Engineer: The target is an ArsR family transcriptional regulator from Alphaproteobacteria: MDISTATMAFAALSQPTRLEAFRLLAQAGPDGLRAGAIADHLGVVASTLSHHLSQLEQSGLVQSRRQGRHIIYACHSTRPERLCHYLTEACGAVSVERGMQFGPLPTAARG

The starting nanobody, numbered sequentially, is: QVQLVESGGGLVQPGRSLRLSCAASGYTISDKLMAWYRQAPGKQRELVASISGAGDTYYADSVKGRFTISRDNGKNTVYLQMNSLKPEDTAVYYCNVPAYDYWGQGTQVTVSS

Here is the predicted structure of the unmutated complex.
Amino acid sequence: MDISTATMAFAALSQPTRLEAFRLLAQAGPDGLRAGAIADHLGVVASTLSHHLSQLEQSGLVQSRRQGRHIIYACHSTRPERLCHYLTEACGAVSVERGMQFGPLPTAARG
Amino acid sequence: QVQLVESGGGLVQPGRSLRLSCAASGYTISDKLMAWYRQAPGKQRELVASISGAGDTYYADSVKGRFTISRDNGKNTVYLQMNSLKPEDTAVYYCNVPAYDYWGQGTQVTVSS
Repeated sequence: MDISTATMAFAALSQPTRLEAFRLLAQAGPDGLRAGAIADHLGVVASTLSHHLSQLEQSGLVQSRRQGRHIIYACHSTRPERLCHYLTEACGAVSVERGMQFGPLPTAARG
Repeated sequence: QVQLVESGGGLVQPGRSLRLSCAASGYTISDKLMAWYRQAPGKQRELVASISGAGDTYYADSVKGRFTISRDNGKNTVYLQMNSLKPEDTAVYYCNVPAYDYWGQGTQVTVSS
């Protein structure tokens, strides 16, 4: 994952409704949720939710599929974990109490 | 082949309790988000509560603190414990799999003096 892709993903999550929608979809697992079920849980109208889900899908964090007359949304199978790894890799050379690191960060992150 | 069967509804006085059950067959609930909805006469169906496979719960504001959703994966069953029932809780209660368009037949709950 490059910095441009990571920036788009964080921008998509930097809004409360989108963050809550993403967290709900993560809890739902790979089967995902119908758009109506997401709206019910978040207490938002369908047109507002449609805009937010479009932005999450555009960022690659969420994907959709058609099932009958419903659109089902789910977290992307790998992209969210790759985003988390992108952040933790940057932190991998620093322990809990550790100060500034001189020189480049390691290319492999440890959690 | 998926069947959701609700039970435990009935007529009760305000302030009393009921426990609803939703037994699933043809579908394993153990890692799935499950939900309870209700529909009062002349109103749209509304989400009451949900529970994720990991046990995270959601409640509508109108039932928070009074209702508790739970699951028993060994019995493939979801429960709704309804305490301190009010007349406005009168509705048909439906079990639902939110990832799919699967609904039970519903069980009637009537809260009346």

Analyst: The structures and binding outcomes here are all computational estimates, and none has been measured.

Engineer: The first mutant changes the binder's CDR3, with N to F at position 96 and D to L at position 101. N96 only grazes target R34, and D101 rests against target H70. What happens?

Analyst: The pair is predicted to weaken binding greatly, and no reliable complex emerges. Both mutations replace polar groups with hydrophobic ones beside polar target residues, but their effects can't be separated.

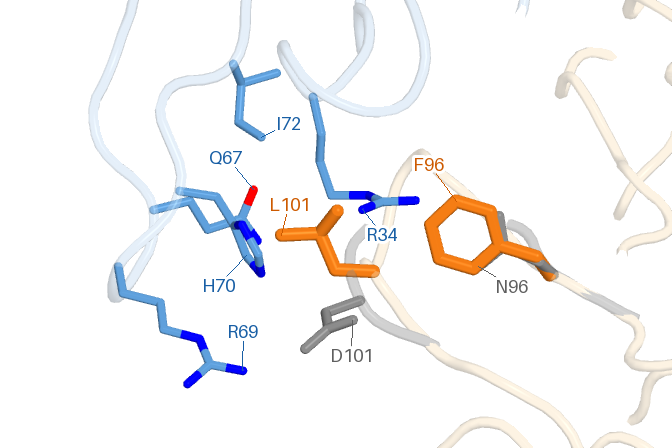
N to F at position 96 and D to L at position 101 are overlaid on the earlier pose near target R34 and H70, with old side chains gray, new ones orange and target residues blue. In every panel, a dashed line is a polar contact in that particular model; some don't hold up in repeat predictions, and the text doesn't count them.

Engineer: In CDR2, what about S to N at position 50 with Y to F at position 58? Both touch target H41, and S50 hydrogen-bonds to it.

Analyst: Together they are predicted to be strongly deleterious, leaving the binder's placement uncertain. Either the larger residue at 50 or the missing hydroxyl at 58 could be responsible.

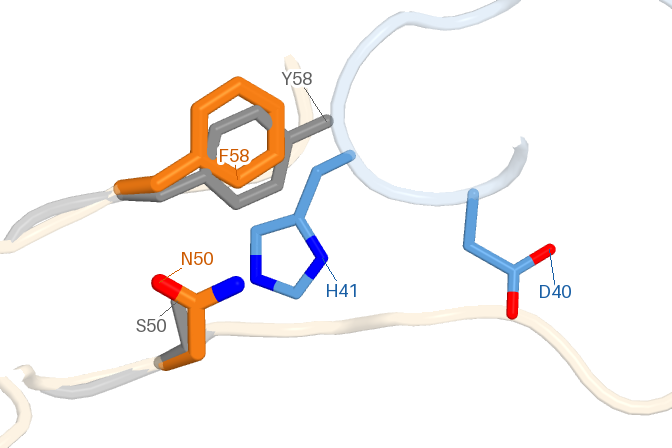
S to N at position 50 and Y to F at position 58 are overlaid on the earlier pose beside target D40 and H41.

Engineer: And S to N at position 52, where the CDR2 serine lies against target Q27?

Analyst: Predicted binding falls sharply, with no dependable pose. Asparagine can hydrogen-bond with glutamine in principle, so the obstacle may be a shortage of room.

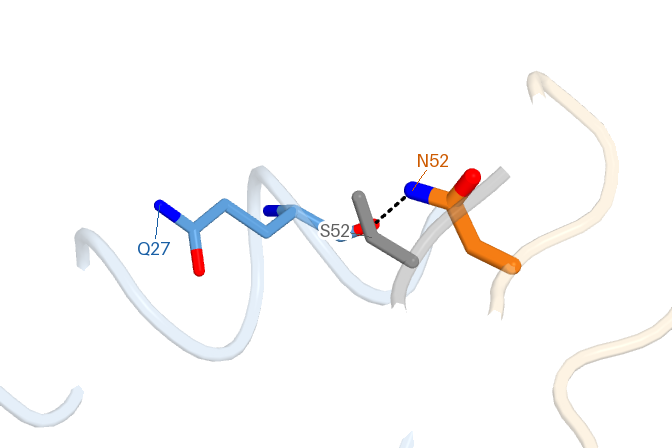
S to N at position 52 is shown beside target Q27.

Engineer: Take Y to R at position 100, in CDR3. The tyrosine hydrogen-bonds to target D31 and touches Q67, while its backbone bonds to R34.

Analyst: That is predicted to weaken binding severely, and the arrangement becomes unclear. Arginine might seem suited to target D31, but it loses the ring and brings positive charge near target R34, either of which could hurt.

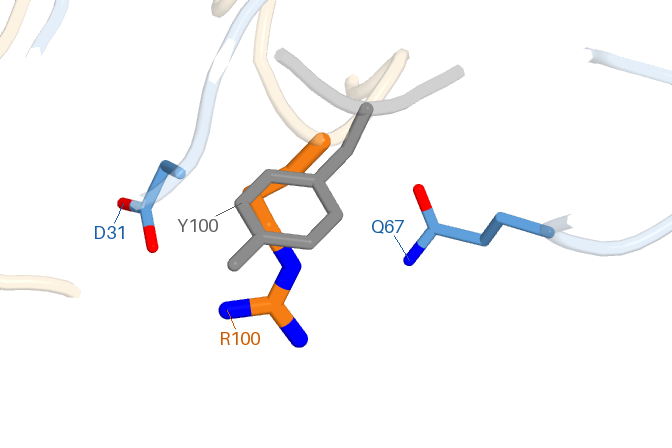
Y to R at position 100 is shown with target D31 and Q67.

Engineer: Binder P98, also in CDR3, makes backbone hydrogen bonds to target R34. How does P to F at position 98 fare?

Analyst: The prediction is strongly deleterious, without a trustworthy pose. A bulky ring may prevent the two backbones from meeting.

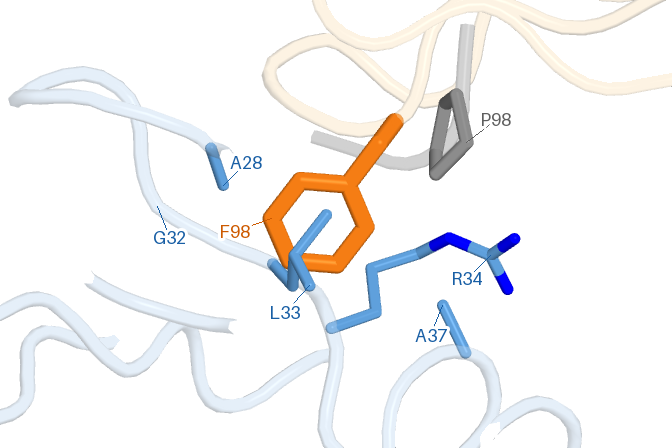
P to F at position 98 is overlaid on the earlier pose near target L33, R34 and A37.

Engineer: And P to W at position 98, replacing that same proline beside target R34?

Analyst: Tryptophan is also predicted to weaken binding greatly and yields no credible complex. It is larger still, which fits the idea of limited space.

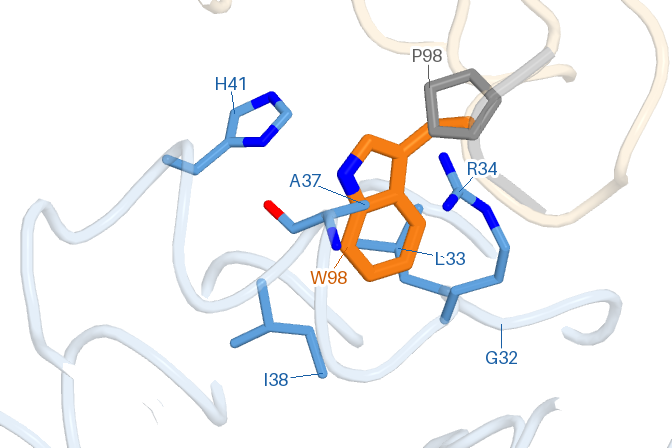
P to W at position 98 is overlaid on the earlier pose near target R34, A37 and H41.

Engineer: What about Y to Q at position 58, where the binder's ring leans on target H41?

Analyst: A large loss of binding is predicted, and the pose is unresolved. A flexible amide probably can't replace the flat surface that tyrosine offers the histidine.

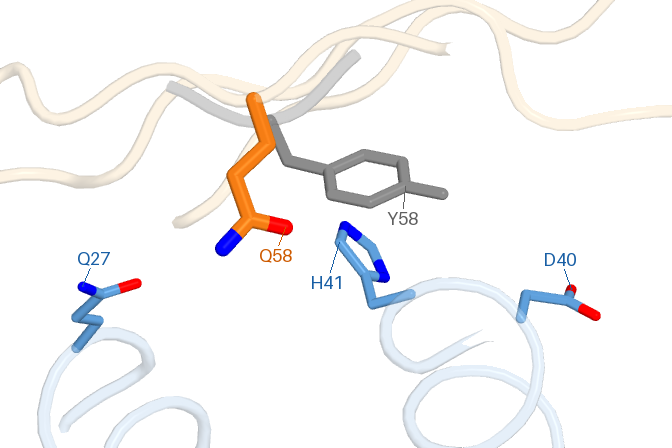
Y to Q at position 58 is shown with target Q27, D40 and H41.

Engineer: Consider S to D at position 50, replacing the serine that hydrogen-bonds to target H41.

Analyst: It is predicted to be highly deleterious, with no reliable docking. Aspartate is larger and charged, and this spot may suit only a small, neutral partner.

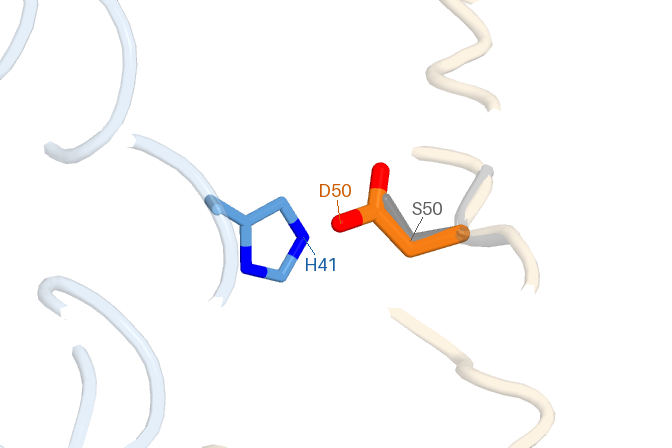
S to D at position 50 is overlaid on the earlier pose beside target H41.

Engineer: Next is K to R at position 32, in CDR1, with S to W at position 52. K32 forms a salt bridge with target D31, and S52 touches target Q27.

Analyst: Predicted binding weakens drastically, and no convincing complex forms. Arginine keeps the charge, whereas tryptophan adds much bulk where asparagine already fares poorly. That makes position 52 suspect, though neither mutation is isolated.

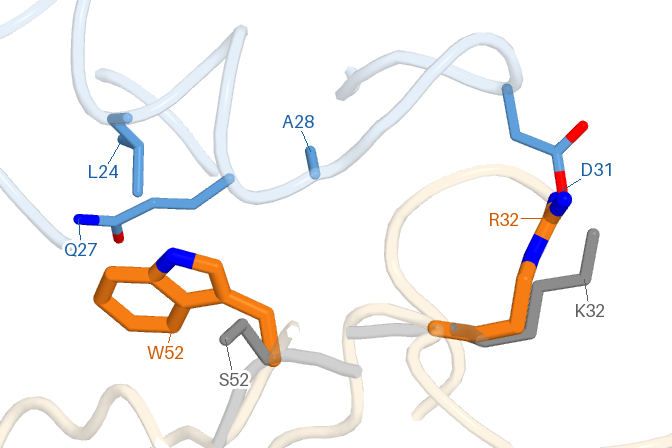
K to R at position 32 and S to W at position 52 are overlaid on the earlier pose near target Q27 and D31.

Engineer: What about L to F at position 33? This CDR1 leucine contacts target A28.

Analyst: It is predicted to strengthen binding, and this mutant becomes the baseline. The ring keeps that contact and reaches target L24, Q27, L33 and H41, probably filling a largely hydrophobic patch that leucine leaves partly uncovered. Binder N96 also gains a hydrogen bond to target R34.

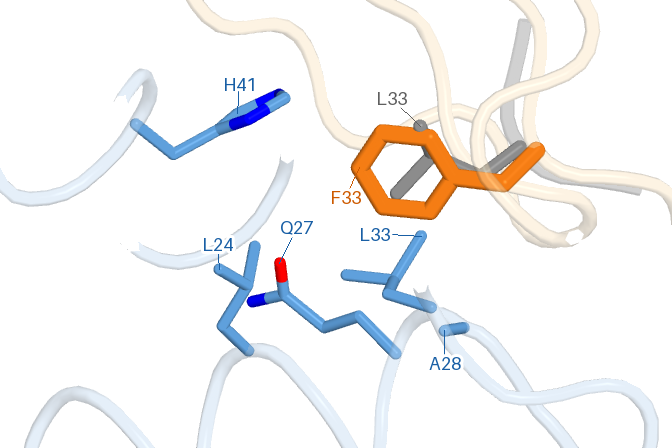
L to F at position 33 is shown among target L24, Q27, A28, L33 and H41.

Engineer: On that baseline, take P to L at position 98, where proline bonds through its backbone to target R34.

Analyst: The mutation is predicted to be beneficial and joins F33 in the baseline. Leucine preserves the backbone bonds and nestles against target L33, A37 and H41. Binder V97 gains a backbone bond to R34, while binder F33 loses touch with H41. Leucine seems large enough to fill the space without the crowding suspected for aromatic rings.

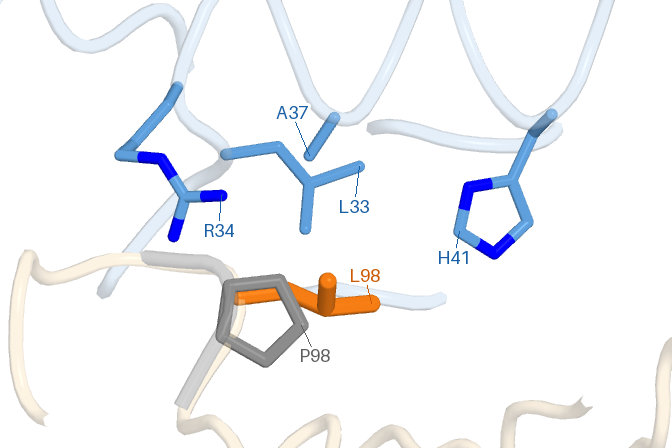
P to L at position 98 is shown with target L33, R34, A37 and H41.

Engineer: And D to T at position 56, in CDR2? In this baseline, the aspartate touches target Q27 and forms a salt bridge with target R110.

Analyst: The predicted effect is neutral, so the baseline stays. The salt bridge goes, but binder T56 and S52 both gain hydrogen bonds to Q27, perhaps an even trade.

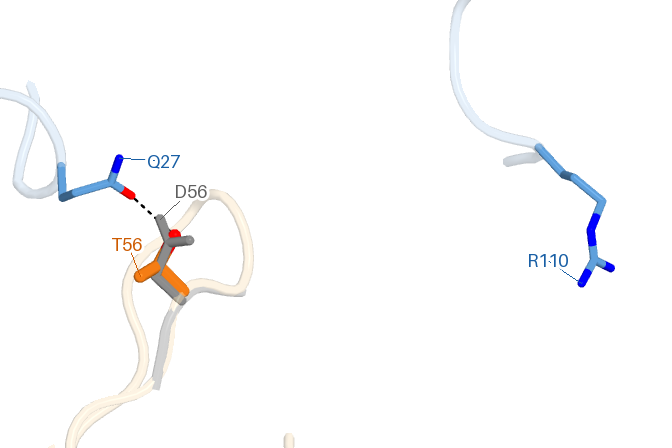
D to T at position 56 is shown with target Q27 and R110.

Engineer: Suppose D to T at position 56 comes with Y to H at position 100. D56 contacts target Q27 and R110, while Y100 now touches target Q67 and bonds through its backbone to R34.

Analyst: This mutant is predicted to strengthen binding, and both mutations enter the baseline. The same Q27 bonds replace the salt bridge. Binder H100 keeps the R34 bond and hydrogen-bonds to target Q67, as does the backbone of binder A99. Since T56 alone is neutral, histidine appears to make the difference, at least alongside T56. Its compact polar ring may suit Q67 better than tyrosine or arginine does.

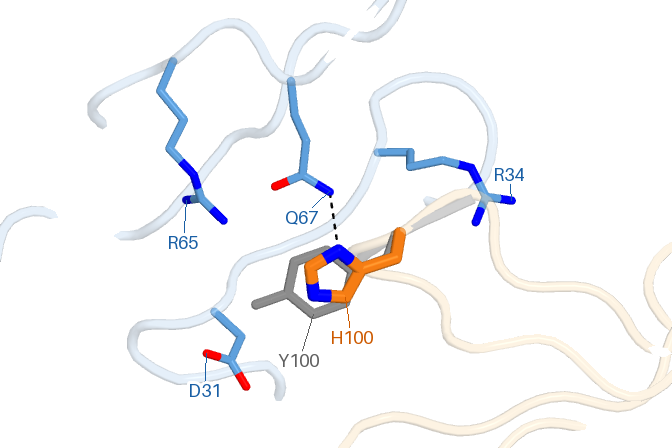
Y to H at position 100 is shown with target D31, R34, R65 and Q67.

Engineer: How about Y to L at position 58? The binder's tyrosine now spans target L24 and H41.

Analyst: Leucine is predicted to weaken binding, so tyrosine stays. It touches H41 but misses L24. Binder S52 loses its hydrogen bond to target Q27, and T56 loses that contact altogether, although H100 fits more closely against target Q67. The ring may help position CDR2, consistent with the glutamine result.

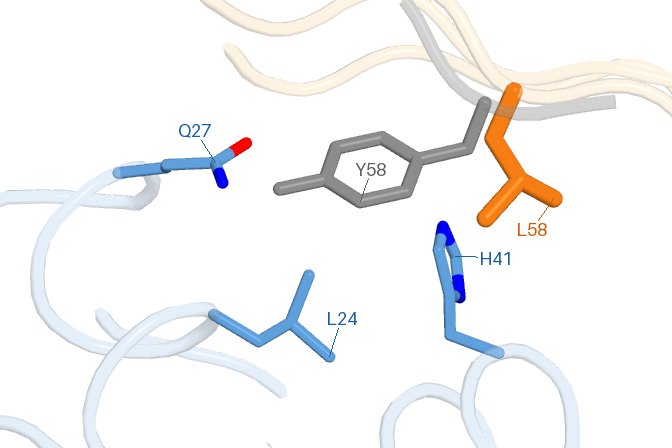
Y to L at position 58 is shown with target L24, Q27 and H41.

Engineer: Then D to S at position 101, where the binder's aspartate now hydrogen-bonds to target H70?

Analyst: The predicted effect is deleterious, and the baseline holds. Serine keeps the H70 contacts, so those don't explain it. However, the backbone bonds from binder V97 to target R34 and from binder A99 to target Q67 disappear, and the binder's own D31 comes near the like-charged target D31. Aspartate may help hold CDR3 in place.

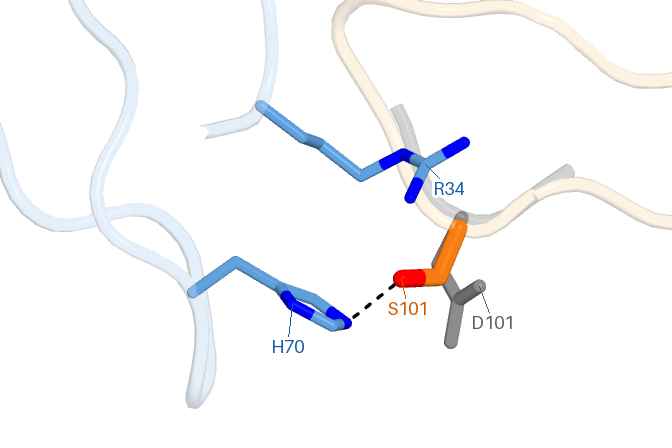
D to S at position 101 is shown with target R34 and H70.

Engineer: What about L to I at position 98? Leucine contacts target L33, A37 and H41, with backbone bonds to R34.

Analyst: Despite the identical size, predicted binding weakens, so leucine is kept. Isoleucine still touches target L33 but loses A37, H41 and the backbone-to-backbone bond with R34. Binder N96 and V97 lose their R34 bonds too. Branching so near the backbone probably disturbs the fit.

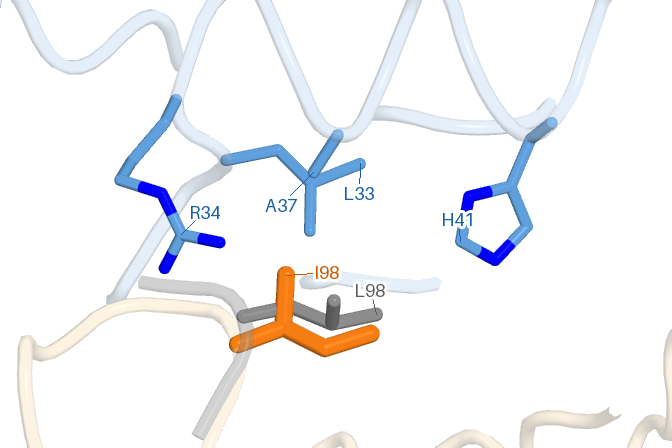
L to I at position 98 is shown with target L33, R34, A37 and H41.

Engineer: And L to Y at position 98, in that same niche by target L33, A37 and H41?

Analyst: It is predicted to be severely deleterious, with no reliable pose, and the baseline is unchanged. As with phenylalanine and tryptophan, the ring is probably too bulky.

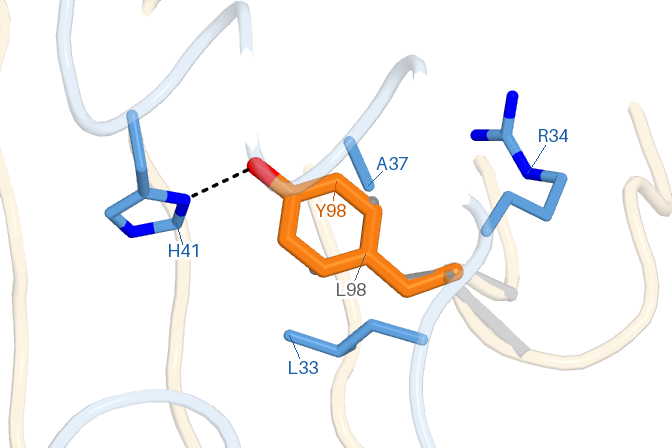
L to Y at position 98 is shown with target L33, R34, A37 and H41.

Engineer: Take V to F at position 97, in CDR3, where valine meets target R34 through its backbone.

Analyst: Binding is predicted to stay about the same, so valine remains. The backbone bond persists, and the ring adds no contact. Binder H100 sits closer against target Q67, while L98 loses a backbone bond to target R34 and A99 loses its bond to Q67. The side chain at 97 seems to matter little.

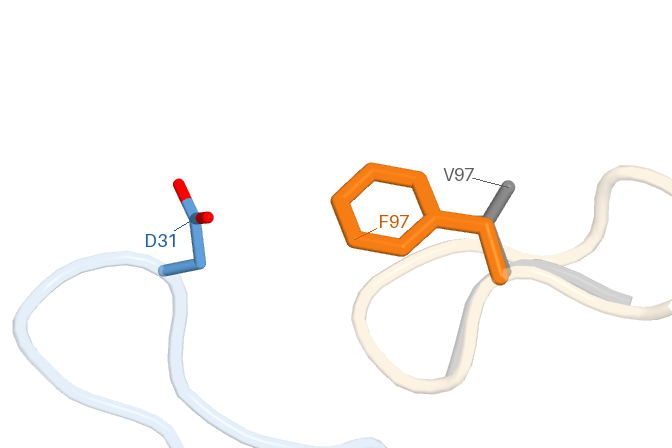
V to F at position 97 is shown near target D31.

Engineer: Which design comes out best overall?

Analyst: The one carrying F33, T56, L98 and H100. It has a confidently modelled interface and is predicted to bind far more strongly than the starting nanobody. Its sequence is: QVQLVESGGGLVQPGRSLRLSCAASGYTISDKFMAWYRQAPGKQRELVASISGAGTTYYADSVKGRFTISRDNGKNTVYLQMNSLKPEDTAVYYCNVLAHDYWGQGTQVTVSS

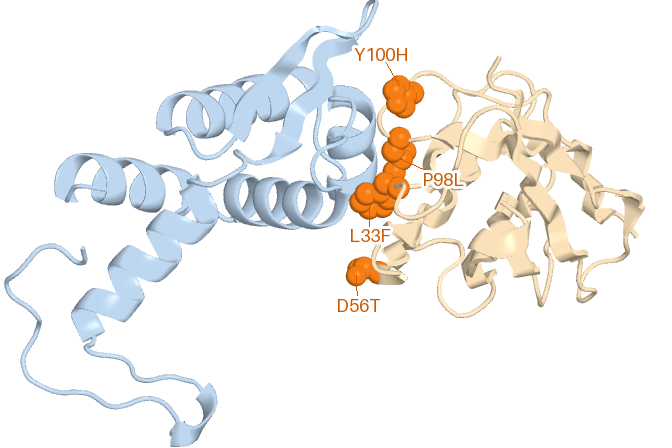
The final complex shows the target in pale blue and the binder in pale orange, with side chains that differ from the start as orange spheres.

Engineer: So what does this target want from a binder?

Analyst: The predictions favor well-fitted hydrophobic side chains surrounded by polar contacts. Binder F33 covers target L24, Q27, A28 and L33, binder L98 fits against target L33, A37 and H41, and the aromatic binder Y58 spans target L24 and H41.

Around these, they favor small hydroxyl residues: S50 for target H41, and S52 for target Q27, with either threonine or aspartate acceptable at 56. CDR3 holds target R34 largely through its backbone, with H100 bonding to target Q67 and D101 to target H70. The binder also retains K32 against target D31, and framework Y37 and L47 against target D40, though none of these is varied alone.

The predictions argue against aromatic rings or isoleucine at 98, aspartate at 50, asparagine at 52, glutamine or leucine at 58, arginine at 100 and serine at 101. Added bulk is favored only where it seems to fill space while leaving the backbone pairing with target R34 intact.